# A minibinder at the surface of a PTS EIIA domain

The target is a PTS EIIA type-4 domain-containing protein from Erysipelotrichales.

Target sequence: MNQIIIAAHGRLAAGMKETLEFFGARNIIILEQTAQETGFEDKAEQILRECAGQNCIVFTDLYGGSVNQIFFKNLRDHAFHLITGMNLAMILECAFTETDLDASQLKEIIANACRQTCYMNDLLTSGGEDDD

Starting binder sequence: SVEELAGRYERRFERVLRRAEPLPEADRREVARIISEAIRRMRRIIKKYEGKPEKERFAAFEVSVVFYKALREAQEVIRRAEEAMRRQ

The two are predicted to dock like this:
């Protein structure tokens, strides 16, 4: 069973959790870094220790942001998957997968989710339904 | 490919069907109906754009519209049924 962790600045992780649960995802842990946050690094390490023995998948918001950096440092001492630049599509697919995801499967999920990040106006100019 | 995307969506539907297993039969049948119709619709979209690689993004979009609508509807059935069971 995959253990989903969403770690982000401000209220983003809470909002993502709520939306994912609306679509049926369950078992999501969040960690929030705010301006008033003390001990975020200690909390991150504690969550990783509590998830030891589970297939833990951590999603962070900004590539190279402080949250991403804190979890990246923890890869030295903890076994987990770390993904950044998260979106709802990749997290939802992970949350609905019952078998433990490995690195190859996670990379496929990321690639698929990124193909869904697109400039939607192109669908109007590329002649989408003009054959109908 | 659009076939690969649809396959990913179908695997998620399998999880939804398993979640519906403990529900009353009427609710299980409704979840199954929603999912079966969604799968049929996705297959029609794939067939419609077969051999038209320039339309691949459009087909993927249409398949995704079908998927998320069905997922939302099925989860609502499950949510309501689980709520009703808690009241018993």
């Amino acid at each position: 069973m995959n253990q989903i962790i969403i770690a982000a600045h401000g209220r983003l992780a809470a909002g993502m959790k709520e939306t994912l649960e609306f679509f049926g995802a369950r078992n999501i842990i969040i960690l929030e870094q705010t301006a008033q946050e003390t001990g975020f690094e200690d909390k991150a390490e504690q969550i990783l220790r509590e998830c030891a023995g589970q297939n833990c998948i951590v999603f962070t918001d900004l590539y190279g942001g402080s949250v991403n950096q804190i979890f990246f440092k923890n890869l030295r001492d903890h076994a987990f998957h770390l993904i950044t630049g998260m979106n709802l599509a990749m997290i939802l697919e992970c949350a609905f997968t019952e078998t433990d995801l490995d690195a190859s499967q996670l990379k496929e999920i990321i690639a698929n989710a990124c193909r869904q990040t697109c400039y939607m106006n192109d669908l109007l100019t590329s002649g989408g339904e003009d054959d109908d | 490919s659009v076939e690969e995307l649809a396959g990913r969506y179908e695997r998620r539907f399998e999880r939804v069907l398993r979640r519906a297993e403990p529900l009353p039969e009427a609710d299980r049948r409704e979840v199954a109906r929603i999912i079966s119709e969604a799968i049929r619709r996705m297959r029609r979209i794939i067939k419609k754009y077969e051999g038209k690689p320039e339309k691949e993004r459009f087909a993927a979009f249409e398949v995704s519209v079908v998927f998320y609508k069905a997922l939302r509807e099925a989860q609502e059935v499950i949510r309501r049924a689980e709520e009703a069971m808690r009241r018993q």

Every structure and outcome here comes from computation, and none has been measured.

## The target's Arg26 loop, Met120 patch and Glu93 region

The first mutant carries R19Y in helix 1 of the starting binder, our initial template. Arg19 hydrogen-bonds to the backbone of target Gly24, rests on Phe96 and lies near the like-charged Arg26. As far as predicted binding goes, R19Y is neutral, so the template stays. Tyr19 lies against target Arg26, and binder Arg57 now touches target Leu123. Relief of charge repulsion may offset the lost hydrogen bond.

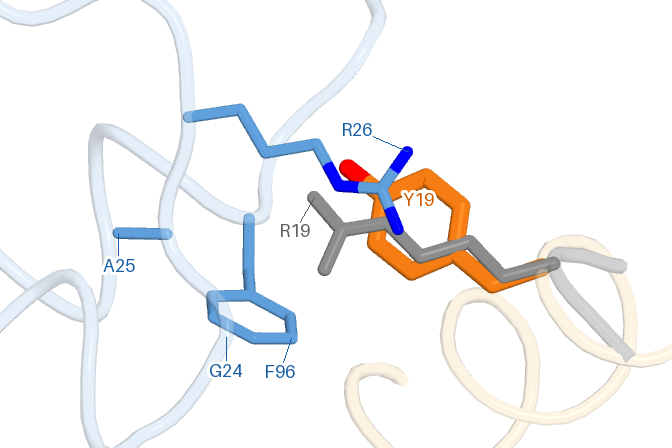
R19Y is shown with the old side chain in gray, the new one in orange, and target Gly24, Arg26 and Phe96 in blue. In every panel, a dashed line is a polar contact in that particular model; the discussion ignores those that don't recur across predictions.

F61V, in helix 3, replaces a ring that sits against target Met120 and Leu123. The computed result is weaker binding, and Phe61 is retained. The mutant cannot be placed reliably on the target, so any reason is an inference: valine is short and branched next to the backbone, which may suit neither this patch nor the helix.

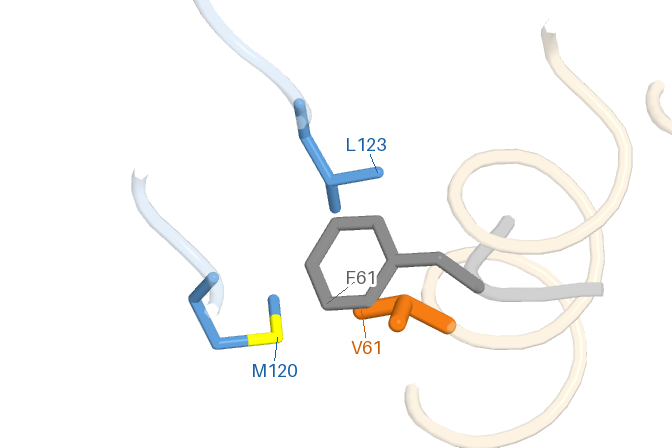
F61V is shown with target Met120 and Leu123.

R8K changes a helix 1 arginine that forms salt bridges with target Glu93 and Glu108 and touches Asn112. Introduced into the template, it produces a predicted loss in binding and is dropped. No dependable model of the complex emerges. Lysine keeps the charge, so arginine's longer reach and broad hydrogen-bonding tip probably matter.

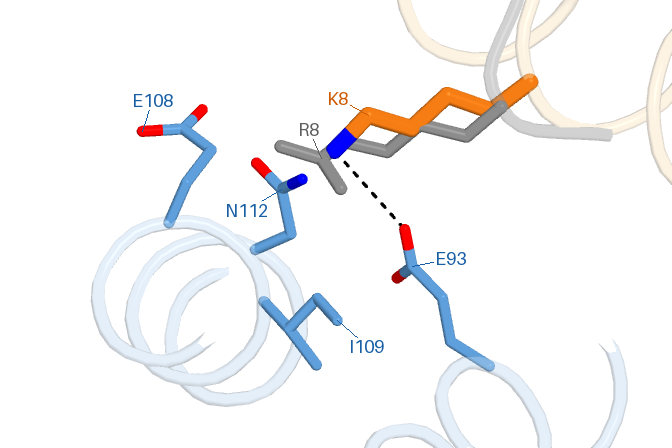
R8K is shown with target Glu93, Glu108 and Asn112.

## Binder helix 3 beside target Phe23 and Arg26

Q75A replaces a helix 3 glutamine lying against target Phe23 and Gly24. In this mutant the modelled interaction is strengthened, and it becomes the template. Ala75 still touches Phe23, binder Tyr68 and Leu71 reach target Leu92, and binder Tyr9 gains a hydrogen bond to target Gln116. Meanwhile, binder Arg19 leaves target Phe96, and binder Arg79 loses its hydrogen bond to the backbone of target Phe22. A smaller side chain plausibly lets the helix settle closer to this hydrophobic surface.

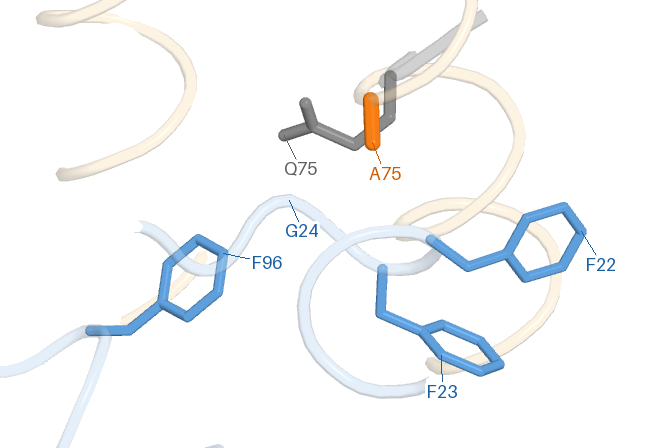
Q75A is shown with target Phe22, Phe23, Gly24 and Phe96.

Farther along helix 3, E82I replaces the salt-bridge partner of target Arg26. For predicted binding, the substitution is strongly detrimental, and Glu82 stays. The bound arrangement is uncertain, but isoleucine cannot pair with a positive charge, which suggests that the bridge helps hold this end of the helix.

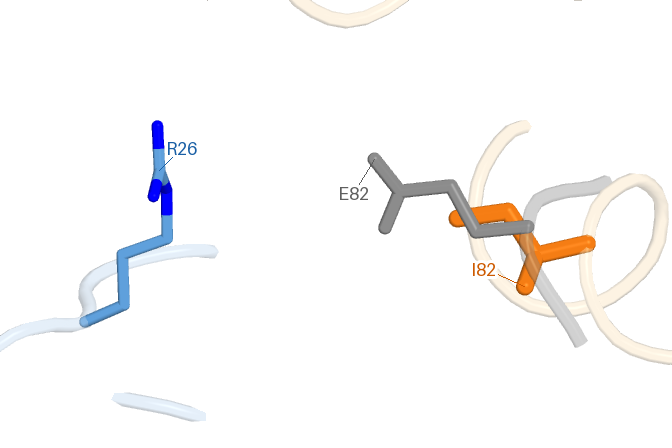
E82I is shown with target Arg26.

L71Y changes a helix 3 leucine nestled among target Phe23, Leu92 and Phe96. The calculation gives much weaker binding, so the template keeps Leu71. There is no trustworthy placement to inspect. Tyrosine is probably too bulky for this hydrophobic space, and burying its hydroxyl without a partner would add a further cost.

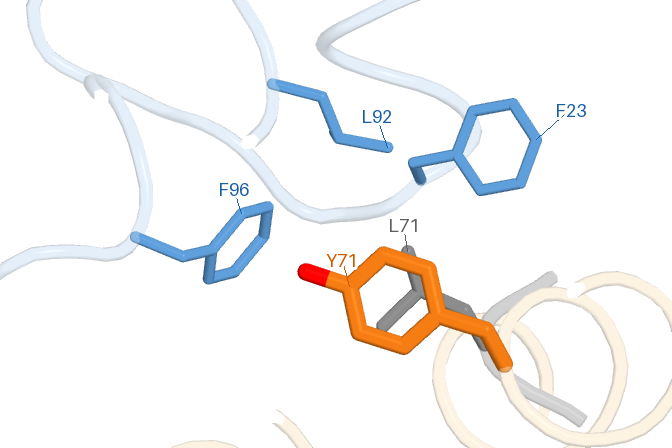
L71Y is shown with target Phe23, Leu92 and Phe96.

## Around target Gln116 and the Gly24 loop

Y9H replaces the helix 1 tyrosine that hydrogen-bonds to target Gln116. Placed in the template, it lowers predicted binding and is set aside. His9 makes no consistent contact with the target, although binder Lys55 gains a salt bridge to target Asp130 and binder Phe58 meets target Glu129. Histidine can form hydrogen bonds, but it likely falls short of where the tyrosine hydroxyl reaches.

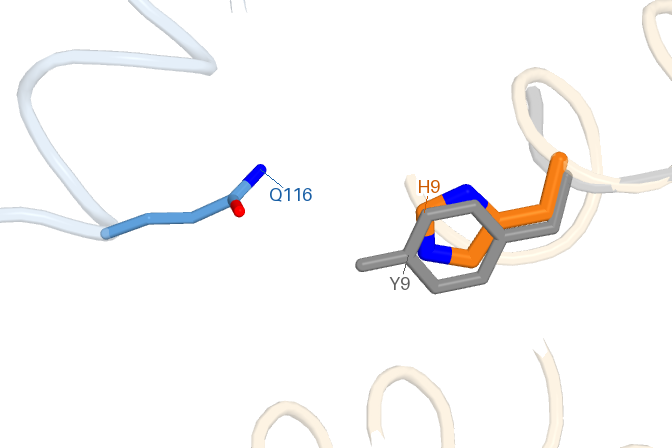
Y9H is shown with target Gln116.

R19W returns to binder Arg19, which in this template bonds to the backbone of target Gly24 and leans on Arg26 despite their shared charge. The computed interaction is preserved, and the template is unchanged. Trp19 spreads across target Gly24, Arg26 and Phe96. This broader packing seems to be worth about as much as the interactions it replaces.

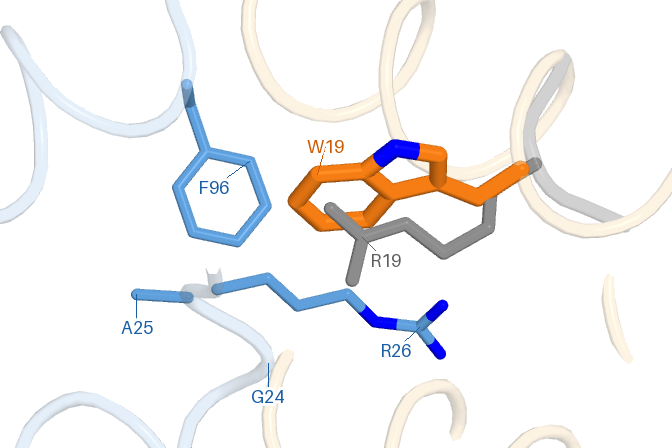
R19W is shown with target Gly24, Arg26 and Phe96.

A75Y substitutes the helix 3 alanine that touches target Phe23. As far as modelled binding goes, it is highly detrimental, and Ala75 remains. The mutant has no well-defined position on the target. With alanine preferred to both glutamine and tyrosine, the simplest reading is that there is little room here.

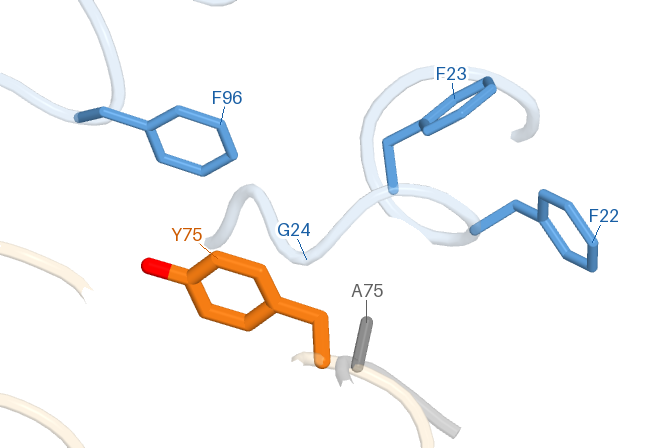
A75Y is shown with target Phe22, Phe23, Gly24 and Phe96.

A60E changes another helix 3 alanine, one with no regular partner on the target. Tighter binding is computed, and the mutant becomes the template. Glu60 forms a salt bridge with target Arg115. Binder Arg57 also comes to lie against Arg115 and hydrogen-bonds to its backbone. The new negative charge may both attract the target and make the closeness of these arginines easier to tolerate.

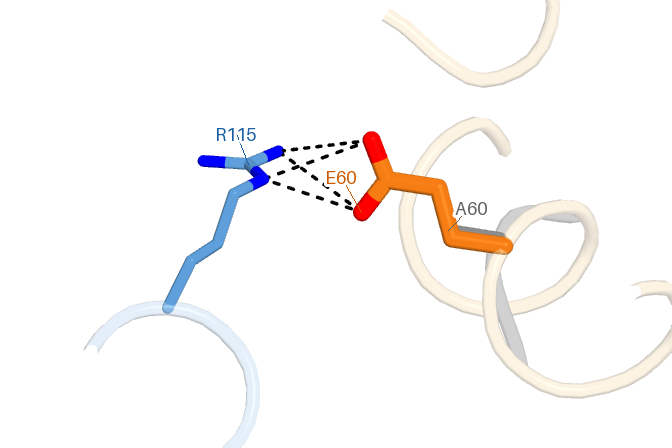
A60E is shown with target Arg115.

## Binder helix 1 facing target Gln116 and Glu93

The template now carries Q75A and A60E. Y9T puts threonine in place of the tyrosine bonded to target Gln116. It produces a large predicted loss in binding and is not kept. Thr9 has no lasting contact with the target, and binder Tyr68 bonds to Gln116 instead. Taken with Y9H, this suggests that position 9 needs tyrosine's length or bulk, and that another partner for Gln116 does not compensate.

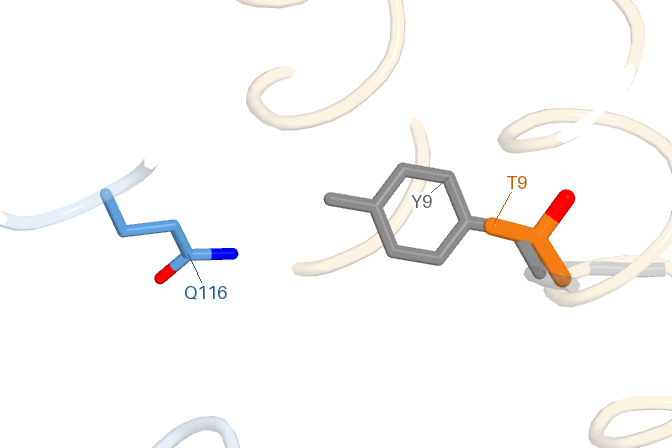
Y9T is shown with target Gln116.

R8H alters the neighbouring arginine, which now forms a salt bridge with target Glu93 and touches Asn112. In this mutant the predicted interaction is greatly weakened, so Arg8 stays. His8 does hydrogen-bond to target Glu93, Glu108 and Asn112, but histidine is mostly uncharged at neutral pH. Since lysine also fares worse, this acidic site appears to favor arginine's charge and shape together.

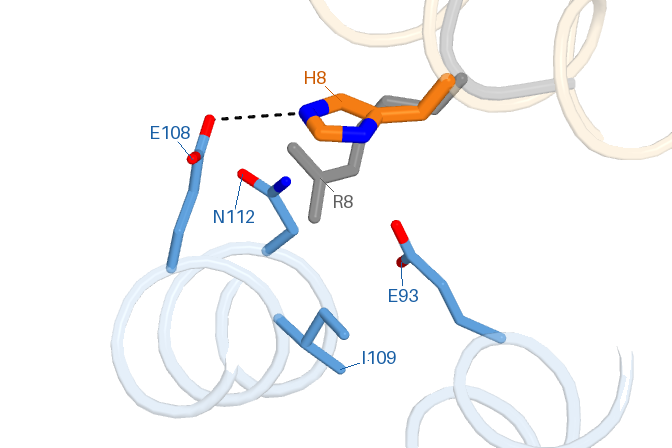
R8H is shown with target Glu93, Glu108 and Asn112.

One helical turn along, R12I replaces an arginine that lies against target Glu93 and Phe96 without forming a salt bridge. For predicted binding, R12I is beneficial, and it joins the template. Ile12 touches the same residues, binder Arg8 adds packing against target Glu93 and Glu108, and binder Tyr68 hydrogen-bonds to target Gln116. Arg12 may have served mainly as nonpolar surface, which isoleucine supplies with less flexibility and no charge to compete with Arg8.

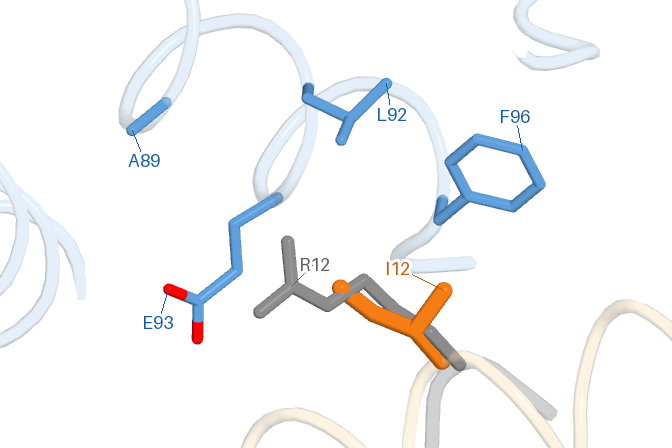
R12I is shown with target Ala89, Leu92, Glu93 and Phe96.

## Along binder helix 3 and across to position 19

R79V changes a helix 3 arginine that has no persistent target contact in this template. Weaker binding is computed, and Arg79 is retained. Val79 is likewise out of contact, while target Leu92 loses binder Tyr68 and gains binder Phe67. These contacts do not clearly explain the result, though valine's modest tendency to form helices could contribute.

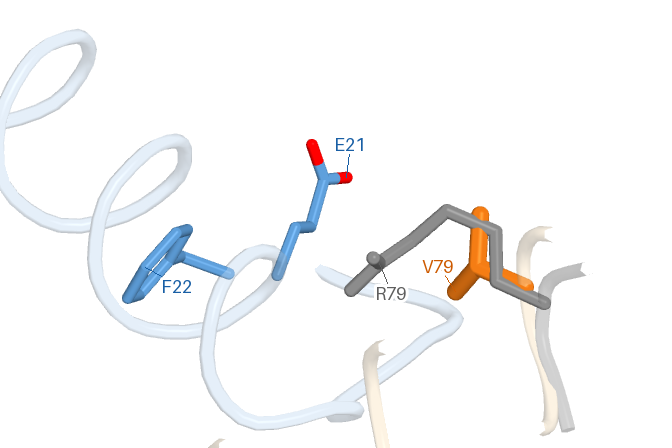
R79V is shown with target Glu21 and Phe22.

R19D reverses the charge of the helix 1 residue that bonds to the backbone of target Gly24 and rests against Arg26. In the template it produces no net change in predicted binding, and it is not adopted. Asp19 finds no stable partner. Binder Phe67 again takes over at target Leu92 from binder Tyr68, which also loses its bond to target Gln116. With tyrosine, tryptophan and aspartate all tolerated, position 19 seems to contribute little overall.

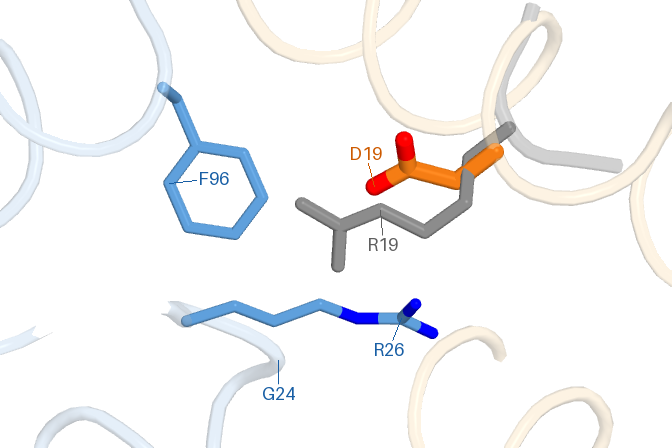
R19D is shown with target Gly24, Arg26 and Phe96.

F58I, early in helix 3, replaces a ring that only grazes target Leu123. The modelled interaction is maintained, and the template keeps Phe58. Ile58 brushes target Leu123 and Ser126. Probably neither side chain buries enough surface for the difference to matter.

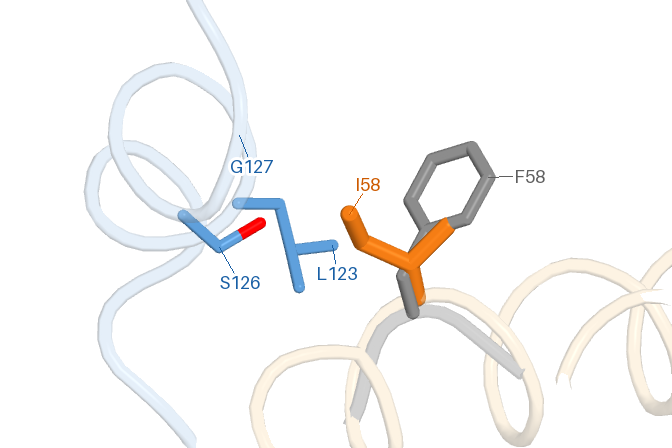
F58I is shown with target Leu123, Ser126 and Gly127.

F61N revisits the binder phenylalanine lying on target Met120 and Leu123. In terms of expected binding, it is neutral, and Phe61 stays. Asn61 keeps the contact with Leu123 but not with Met120, so a large hydrophobic ring appears dispensable here. The earlier loss with F61V may reflect valine's branched shape, or a starting template that depended more on this patch. The different backgrounds prevent us from separating these explanations.

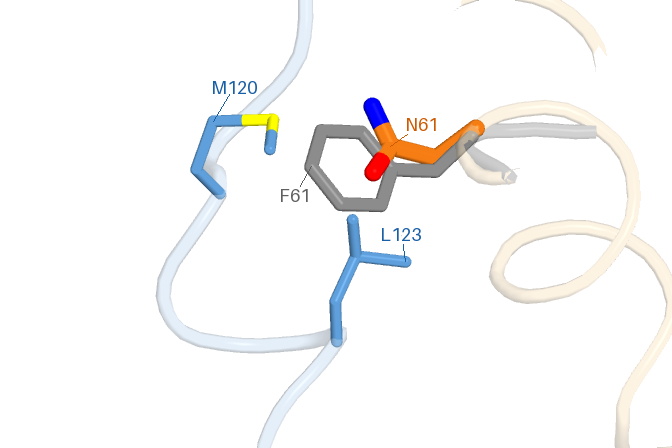
F61N is shown with target Met120 and Leu123.

L71Y is next made in the current template, where Leu71 still sits among target Phe23, Leu92 and Phe96. Far weaker binding is computed once more, and leucine is kept. Again the complex cannot be modelled with confidence. The same result in both backgrounds supports the idea of a snug nonpolar site, where gains elsewhere do not make up for a poor fit.

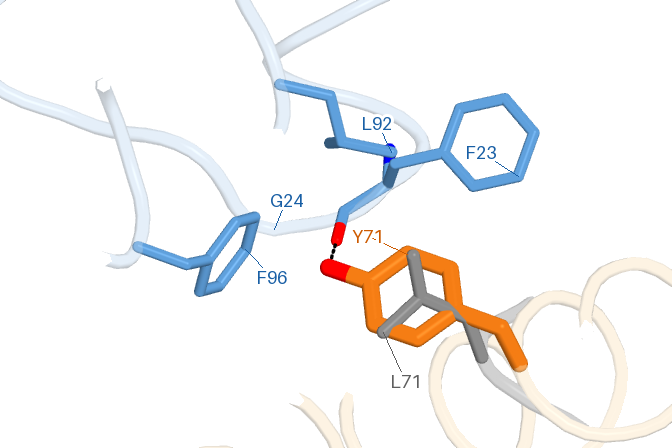
L71Y is shown with target Phe23, Gly24, Leu92 and Phe96.

E54Q removes the charge from a glutamate near the start of helix 3 that just skims target Ser126. Introduced into the template, it leaves predicted binding about the same and is not carried forward. Gln54 makes only glancing contact with target Ser126 and Gly127, consistent with an exposed position where charge matters little.

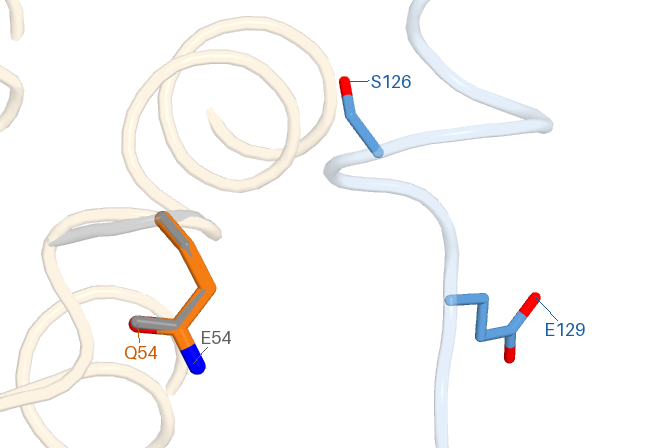
E54Q is shown with target Ser126 and Glu129.

## The interface as a whole

The best design carries R12I, A60E and Q75A. It is predicted to bind far better than the starting binder, and its interface is modelled with confidence.

Final binder sequence: SVEELAGRYERIFERVLRRAEPLPEADRREVARIISEAIRRMRRIIKKYEGKPEKERFAEFEVSVVFYKALREAAEVIRRAEEAMRRQ

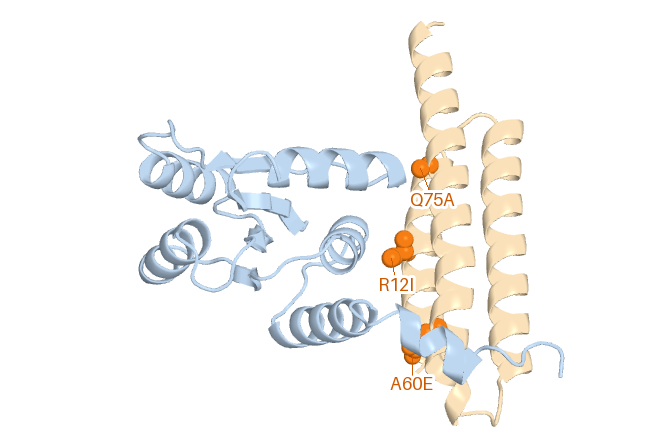
The final complex is shown with the target in pale blue, the binder in pale orange and the side chains changed by R12I, A60E and Q75A as orange spheres.

The predictions favor a close nonpolar fit over target Phe23, Leu92 and Phe96. On the binder, that means leucine at 71, a small residue such as alanine at 75, and isoleucine rather than arginine at 12. Binder Val16 and Tyr68 also cover this surface in the model, although neither is varied here.

Around that centre, the predictions favor polar side chains with suitable reach and charge. Binder Arg8 pairs with target Glu93, binder Tyr9 reaches target Gln116, and binder Glu60 and Glu82 meet target Arg115 and Arg26, respectively. Binder positions 19, 54 and 58 tolerate the substitutions tried, and position 61 accepts asparagine in the final template.

The predictions argue against tyrosine at binder positions 71 and 75, shorter replacements for Arg8 or Tyr9, a hydrophobic residue in place of Glu82, and valine at 61 or 79. Overall, they favor a binder that fits the target's hydrophobic patch without crowding it and complements the charges on either side.